# Reading a nanobody interface on ribosomal protein bS16

A tyrosine projects from a helix of bacterial small ribosomal subunit protein bS16, with acidic side chains and a leucine nearby. This surface is the target for a ranked series of nanobody variants. All structures and binding outcomes here are computed from models of the two proteins together, not measured.

Target sequence: MAVQIRMKRVGAINRSQWRIVVADVKMPRDGRFIEEIGSYDPLPLDEKFKINKDRLEYWLGQGARLSPSVKSLIKRAAKKTKKLTGAKS

Starting binder: QVQLQESGGGLVQPGGSLRLSCAASGFISSNQTMSWVRQAPGEGREWVSSIIEEFGIEYYDDSVKGRFTIARDNVKNTLYLLMDSLKSDDTAVYYCTTISPHPNPYYPDRVWGQGTQVTVSS

This is the structural model for those sequences.
Amino acid sequence: MAVQIRMKRVGAINRSQWRIVVADVKMPRDGRFIEEIGSYDPLPLDEKFKINKDRLEYWLGQGARLSPSVKSLIKRAAKKTKKLTGAKS
Amino acid sequence: QVQLQESGGGLVQPGGSLRLSCAASGFISSNQTMSWVRQAPGEGREWVSSIIEEFGIEYYDDSVKGRFTIARDNVKNTLYLLMDSLKSDDTAVYYCTTISPHPNPYYPDRVWGQGTQVTVSS
Repeated sequence: MAVQIRMKRVGAINRSQWRIVVADVKMPRDGRFIEEIGSYDPLPLDEKFKINKDRLEYWLGQGARLSPSVKSLIKRAAKKTKKLTGAKS
Repeated sequence: QVQLQESGGGLVQPGGSLRLSCAASGFISSNQTMSWVRQAPGEGREWVSSIIEEFGIEYYDDSVKGRFTIARDNVKNTLYLLMDSLKSDDTAVYYCTTISPHPNPYYPDRVWGQGTQVTVSS
């Protein structure tokens, strides 16, 4: 079974929020999922991104794919803690 | 089951450097996350750094960013933590950890090493 970590849209019509879920790649995007492992709220100034670290590690270790949007979120979260010294490059 | 063993801890003066090693017995794939976690006396566990080699992702806690470097040697099956500019606040037992691949998706068995003591004092 091939699985993917992807976003599932939730929230009110005028207030989109996202669950980060593990699902079979063959399932429809809004269909059943295996496990919810996080959430993403783009509305706050400092976008709120939460993910269960242990569950992310488990599924990645099993060969789960990352959707482009989830991969981007994870990379941005990791870079957010880096000091930027762009004046020197 | 994978077993992890840390080494390289010790007593060092502020501003000093140490290199921690974590030897793994058994296969660790490039898509497994390897992490360093520390625990100071009377404190909870603090995630220090993680690496997910498959995706080119390295994470560092704000308290160690710019001073610590995580690295993985797949030939030696060893995880490193290179620590520079050590401070007294870095005093802790340092553990390496990973979640082994498991056929049952609902059994996330996190594996921990025994830990290595790092003490930074004048």

Numbering is sequential along each chain, not by antibody convention. Initially, the binder's CDR3 loop covers that tyrosine, target Tyr58, CDR1 meets target Glu57 and Leu60, and CDR2 reaches from target Leu60 to Lys75. Every mutation is in the binder, and each variant is built from and compared with the best design so far.

## 1. Proline 101 to serine

Q: CDR3's Pro101 only grazes target Gly61 and Gln62. What does serine do here?

A: It ranks far lower, with no reliable complex modelled. Such light contacts do not explain this; proline may hold the loop's shape.

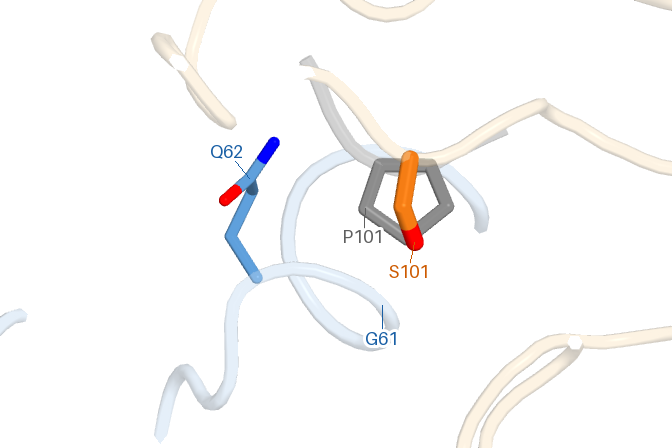
Proline 101 to serine, overlaid on the earlier pose, with the old side chain gray, the new orange, and target Gly61 and Gln62 blue. Dashes in these pictures mark polar contacts in a single prediction; only those that persist from model to model count as bonds in the text.

## 2. Isoleucine 99 to lysine, asparagine 104 to tryptophan

Q: In CDR3, Ile99 rests against target Asp54, Glu57 and Tyr58, while Asn104 brushes Tyr58. How do lysine and tryptophan fare?

A: Predicted binding is much weaker, and the binder's placement is uncertain. Lost packing or added bulk could be responsible; the mutations cannot be separated.

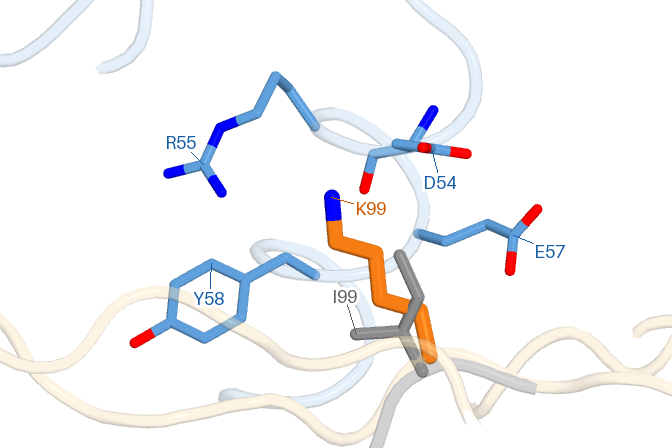
Isoleucine 99 to lysine, overlaid near target Asp54, Glu57 and Tyr58.

## 3. Glutamine 32 to asparagine, proline 105 to arginine

Q: CDR1's Gln32 skims target Gly61. CDR3's Pro105 lies against target Tyr58 and Trp59, its backbone hydrogen-bonding to Arg55. What if both change?

A: The pair is predicted to be very damaging. No dependable arrangement emerges. Losing proline's fit against aromatic rings may contribute, though neither mutation is isolated.

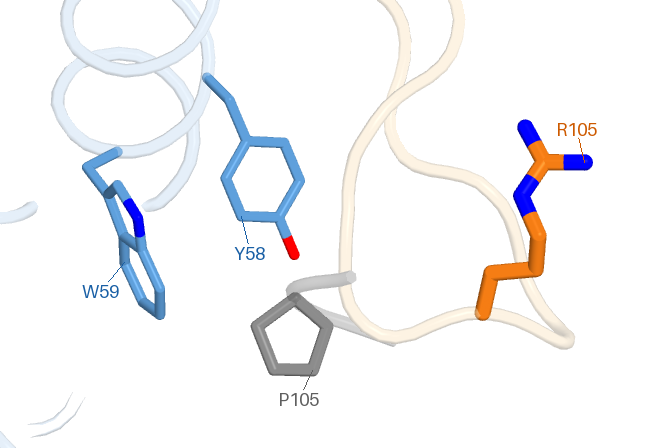
Proline 105 to arginine, overlaid near target Tyr58 and Trp59.

## 4. Isoleucine 99 to proline

Q: Can proline replace binder Ile99 against target Asp54, Glu57 and Tyr58?

A: The variant ranks far lower, its contacts unresolved. Proline probably constrains the backbone unsuitably while covering less of the helix.

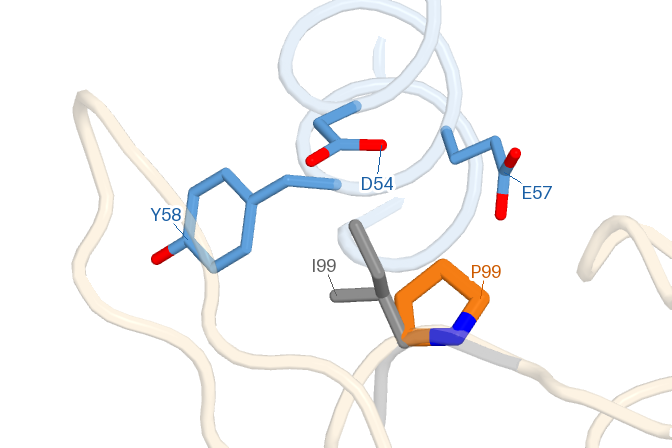
Isoleucine 99 to proline, overlaid near target Asp54, Glu57 and Tyr58.

## 5. Isoleucine 99 to valine

Q: What about valine, one carbon smaller, against the same target residues?

A: The modelled interaction gets weaker, and docking is uncertain. Valine keeps the branched, nonpolar character, so isoleucine's extra reach seems to matter.

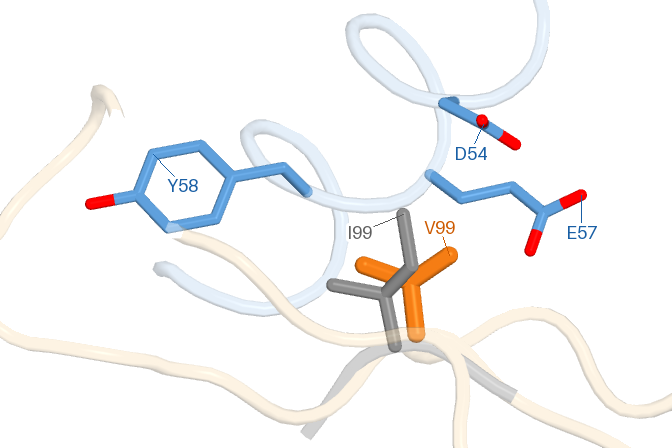
Isoleucine 99 to valine, with target Asp54, Glu57 and Tyr58.

## 6. Tyrosine 59 to valine

Q: CDR2's Tyr59 has no persistent target contact. Does valine make a difference?

A: It ranks lower, without a trustworthy placement. The contacts offer no explanation.

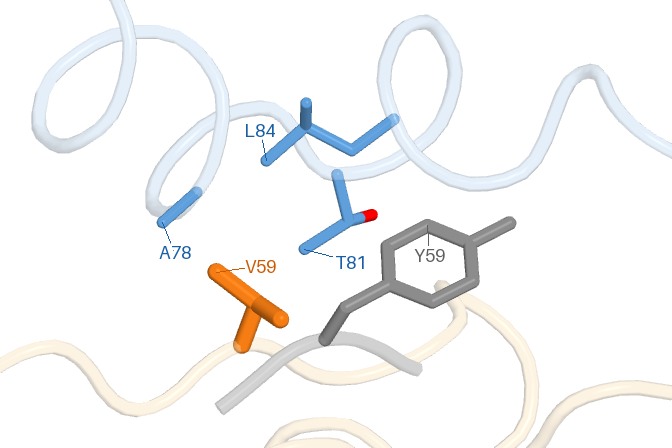
Tyrosine 59 to valine, with target Ala78, Thr81 and Leu84.

## 7. Phenylalanine 55 to tyrosine

Q: CDR2's Phe55 sits against target Leu60, Leu66 and Lys71. What does adding a hydroxyl do?

A: Predicted binding is stronger, and the mutation is carried forward. Tyr55 still meets target Leu66 and Lys71 and now hydrogen-bonds to Leu66's backbone, which likely anchors the ring.

Elsewhere, binder Asn31 gains a hydrogen bond to target Ala64's backbone, and binder Glu54 a salt bridge with target Arg65. CDR3 gives some ground: His102 and Pro105 lose their backbone bonds to target Tyr58 and Arg55, respectively, and Pro105 stops resting on Tyr58.

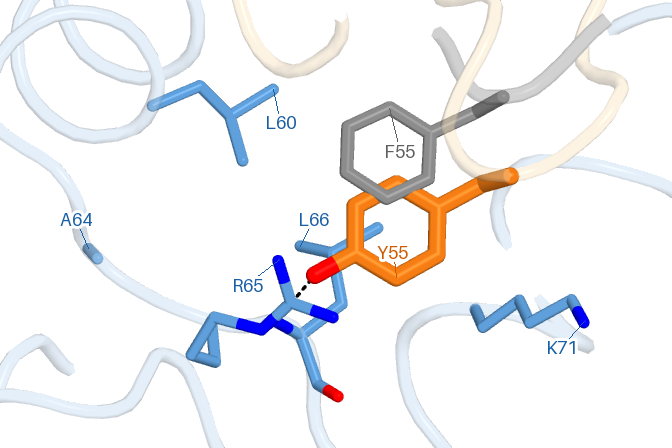
Phenylalanine 55 to tyrosine, with target Leu60, Leu66 and Lys71.

## 8. Isoleucine 99 to threonine

Q: Binder Ile99 now contacts target Glu57 and Tyr58. Does threonine suit them?

A: The modelled interaction gets much weaker, with no clear binding geometry. Threonine is shaped like valine, so its polarity probably adds to the cost of shortening.

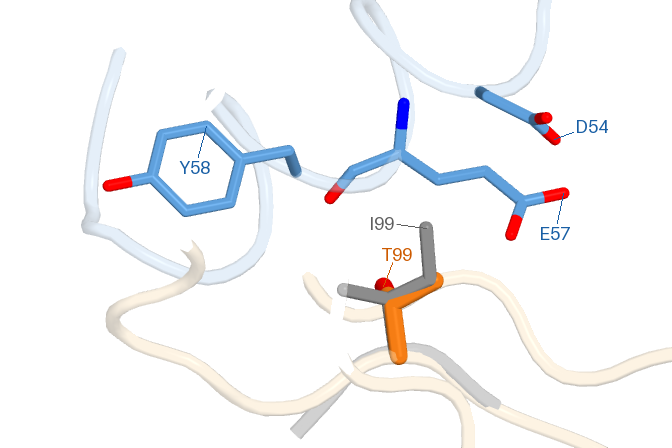
Isoleucine 99 to threonine, overlaid near target Asp54, Glu57 and Tyr58.

## 9. Threonine 33 to serine, tyrosine 55 to isoleucine

Q: CDR1's Thr33 touches target Glu57; binder Tyr55 engages target Leu66 and Lys71. How do smaller residues compare?

A: Together they rank far lower and yield no convincing complex. Isoleucine lacks tyrosine's ring and hydroxyl, and serine lacks threonine's methyl; either loss could matter.

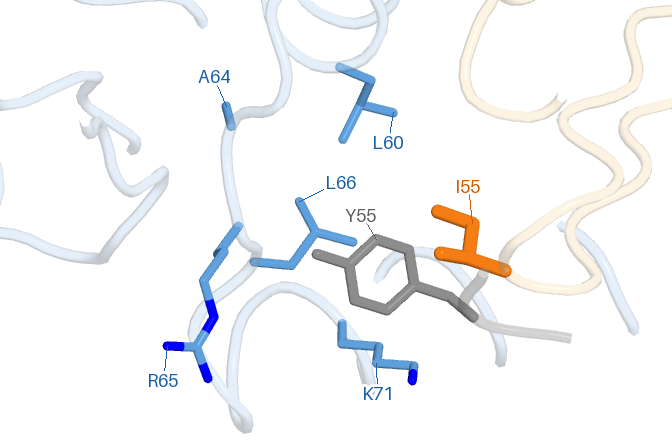
Tyrosine 55 to isoleucine, with target Leu60, Leu66 and Lys71.

## 10. Tyrosine 59 to arginine

Q: In the best design so far, binder Tyr59 leans on target Ala78. What happens with arginine?

A: It is predicted to be strongly damaging, and placement is unreliable. A positive charge may be unwelcome near target Lys53 and nonpolar Ile74 and Ala78.

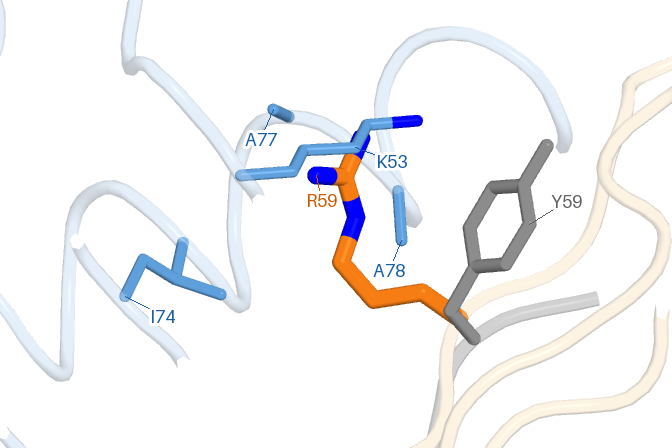
Tyrosine 59 to arginine, with target Lys53, Ile74 and Ala78.

## 11. Isoleucine 99 to asparagine

Q: Can an amide take binder Ile99's place against target Glu57 and Tyr58?

A: Predicted binding is far weaker, with contacts undefined. Like threonine, asparagine seems too short and polar to cover the target's aromatic ring.

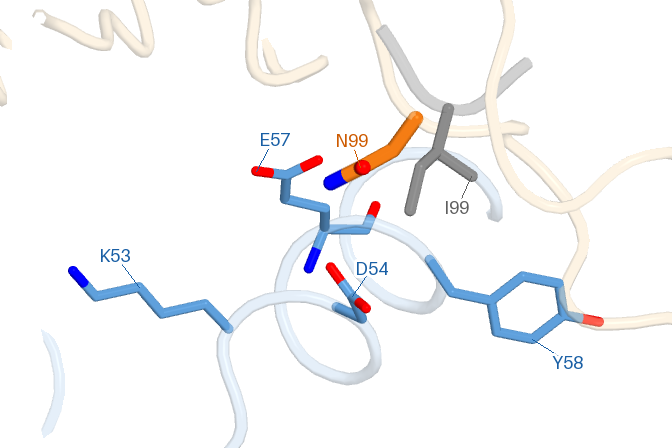
Isoleucine 99 to asparagine, overlaid near target Asp54, Glu57 and Tyr58.

## 12. Glycine 56 to tyrosine, arginine 110 to histidine

Q: CDR2's Gly56 just reaches target Lys75, and CDR3's Arg110 forms a salt bridge with target Glu57. What follows from changing both?

A: The variant ranks much lower and cannot be placed confidently. Shorter, mostly neutral histidine probably forfeits the bridge, but tyrosine could also strain CDR2.

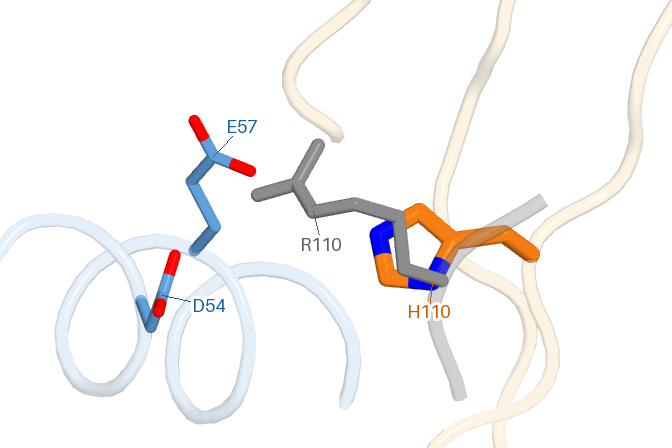
Arginine 110 to histidine, with target Asp54 and Glu57.

## 13. Threonine 33 to lysine

Q: Binder Thr33 lies against target Glu57. How does a positive side chain fare?

A: The modelled interaction gets far weaker, leaving no dependable structure. Despite the complementary charge, lysine may be too long for this space.

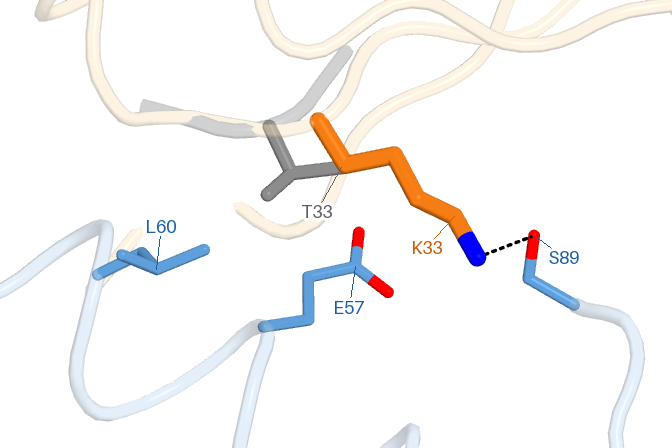
Threonine 33 to lysine, with target Glu57 and Leu60.

## 14. Threonine 33 to valine

Q: What if binder Thr33, beside target Glu57, trades its hydroxyl for a methyl?

A: This is predicted to be advantageous and is kept. Val33 touches the same glutamate, so contacts alone do not explain the gain. A nonpolar surface may better suit that residue's carbon stem.

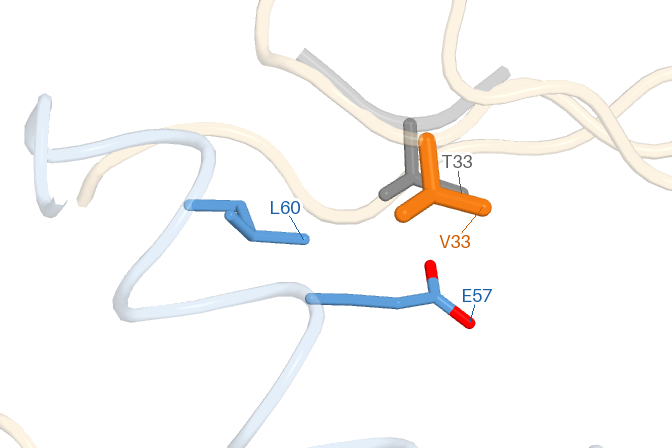
Threonine 33 to valine, with target Glu57 and Leu60.

## 15. Tyrosine 59 to leucine, serine 100 to glycine

Q: Binder Tyr59 meets target Ala78, while CDR3's Ser100 has no lasting target contact. How do leucine and glycine compare?

A: The pair ranks higher, and both are carried forward. Leu59 only brushes target Lys53, Ile74 and Ala78, while Gly100's backbone hydrogen-bonds to target Gln62. Binder Asn31 gains a hydrogen bond to target Arg65, binder Val33 reaches target Leu60, and binder Tyr55's backbone bonds to target Lys75. The loops may settle more closely, but neither mutation can be credited alone.

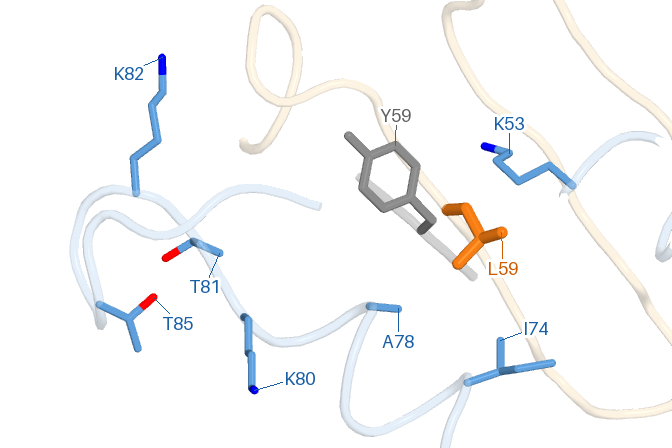
Tyrosine 59 to leucine, with target Lys53, Ile74 and Ala78.

## 16. Glutamate 54 to glutamine, arginine 110 to isoleucine

Q: CDR2's Glu54 and CDR3's Arg110 form salt bridges with target Arg65 and Glu57, respectively. What do neutral replacements do?

A: Predicted binding is much weaker, with no secure docking. Lost charge pairing is the likely cause, though each mutation's share is unknown.

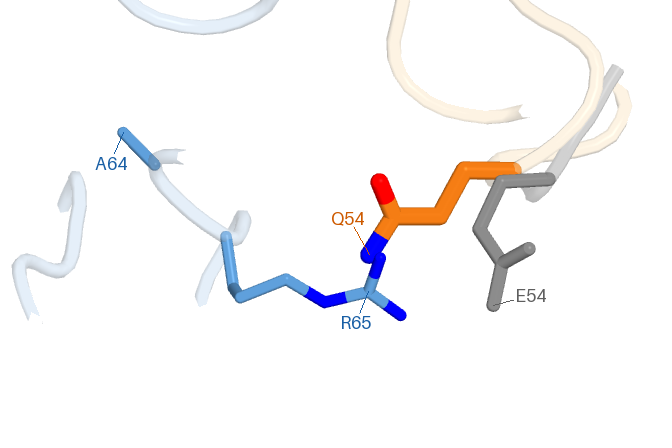
Glutamate 54 to glutamine, overlaid near target Ala64 and Arg65.

## 17. Asparagine 31 to glutamate

Q: CDR1's Asn31 hydrogen-bonds to target Arg65 and the backbones of Leu60 and Ala64. Can glutamate serve here?

A: It ranks far lower. Glu31 holds no consistent contact, binder Glu54 loses its packing against target Arg65, and binder Pro105 loses a backbone bond to target Tyr58. Glutamate is longer and cannot donate hydrogen bonds to backbone carbonyls, which likely outweighs any attraction to arginine.

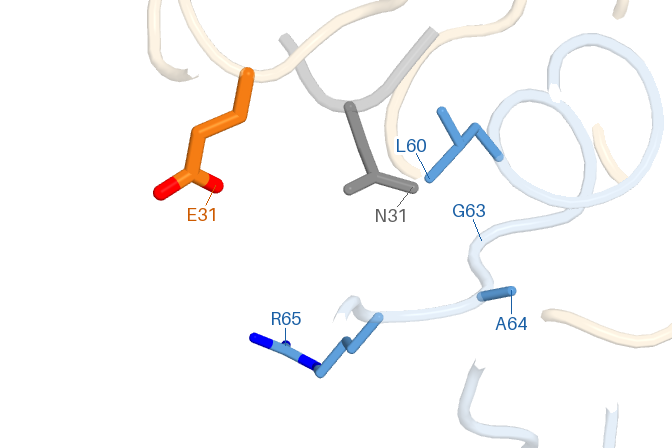
Asparagine 31 to glutamate, with target Leu60, Ala64 and Arg65.

## 18. Histidine 102 to threonine

Q: CDR3's His102 hydrogen-bonds through its backbone to target Gln62. What does threonine change?

A: It is predicted to be tolerated, ranking about the same, and is not kept. Thr102 has no stable target contact, suggesting that this bond contributes little.

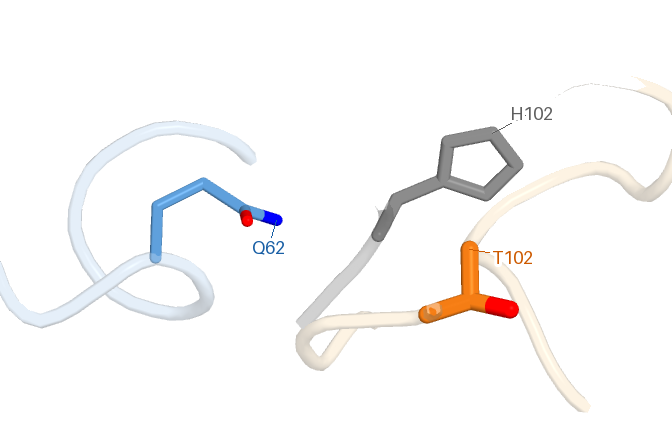
Histidine 102 to threonine, with target Gln62.

## 19. Asparagine 31 to isoleucine

Q: How does a nonpolar residue fare where binder Asn31 bonds to target Leu60, Ala64 and Arg65?

A: The modelled interaction gets much weaker. Ile31 makes no sustained contact, probably because its side chain cannot hydrogen-bond. Binder Glu54 loses its packing against target Arg65, and binder Tyr55 and Gly100 lose their backbone bonds to target Lys75 and Gln62. New contacts do not compensate: binder Gln32 meets target Leu60 and Gly61, and binder Arg110 pairs with target Asp54.

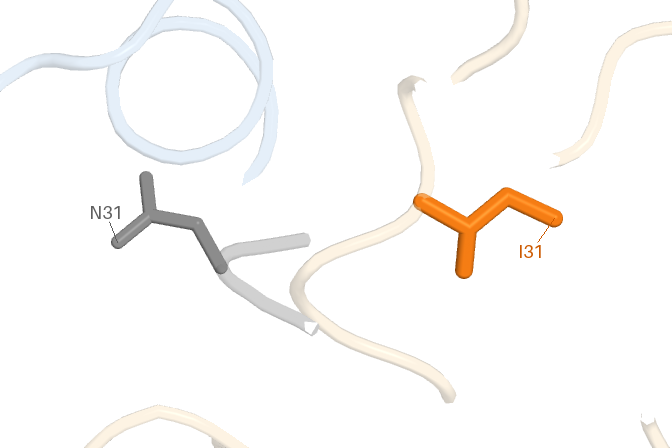
Asparagine 31 to isoleucine, with the old binder laid onto the new pose.

## What this target wants

The best design overall ranks far higher than the start and has a confidently modelled interface. It carries threonine 33 to valine, phenylalanine 55 to tyrosine, tyrosine 59 to leucine and serine 100 to glycine.

Final binder: QVQLQESGGGLVQPGGSLRLSCAASGFISSNQVMSWVRQAPGEGREWVSSIIEEYGIELYDDSVKGRFTIARDNVKNTLYLLMDSLKSDDTAVYYCTTIGPHPNPYYPDRVWGQGTQVTVSS

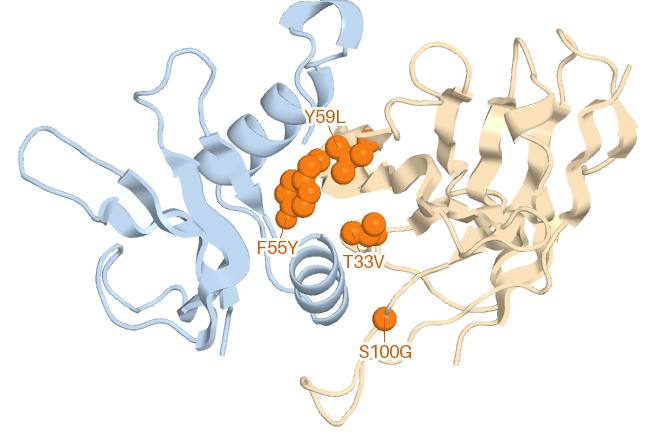
The final complex, with the target pale blue, the binder pale orange and side chains that differ from the start as orange spheres.

Along the target helix bearing Glu57, Tyr58 and Leu60, the predictions favor branched nonpolar binder residues of fitting size: Val33 and Ile99. At the target loop from Ala64 to Leu66, they favor side chains that hydrogen-bond to exposed backbone: binder Asn31 and Tyr55.

They also favor keeping binder Pro101. On the evidence of paired mutations only, they support Leu59 with Gly100, Pro105 against target Tyr58, and binder Glu54 and Arg110 opposite target Arg65 and Glu57.

In the binder, the predictions argue against shorter or polar residues at 99, valine or arginine at 59, and isoleucine at 31. They also disfavor lysine at 33 and glutamate at 31, even though each has an opposite charge nearby on the target.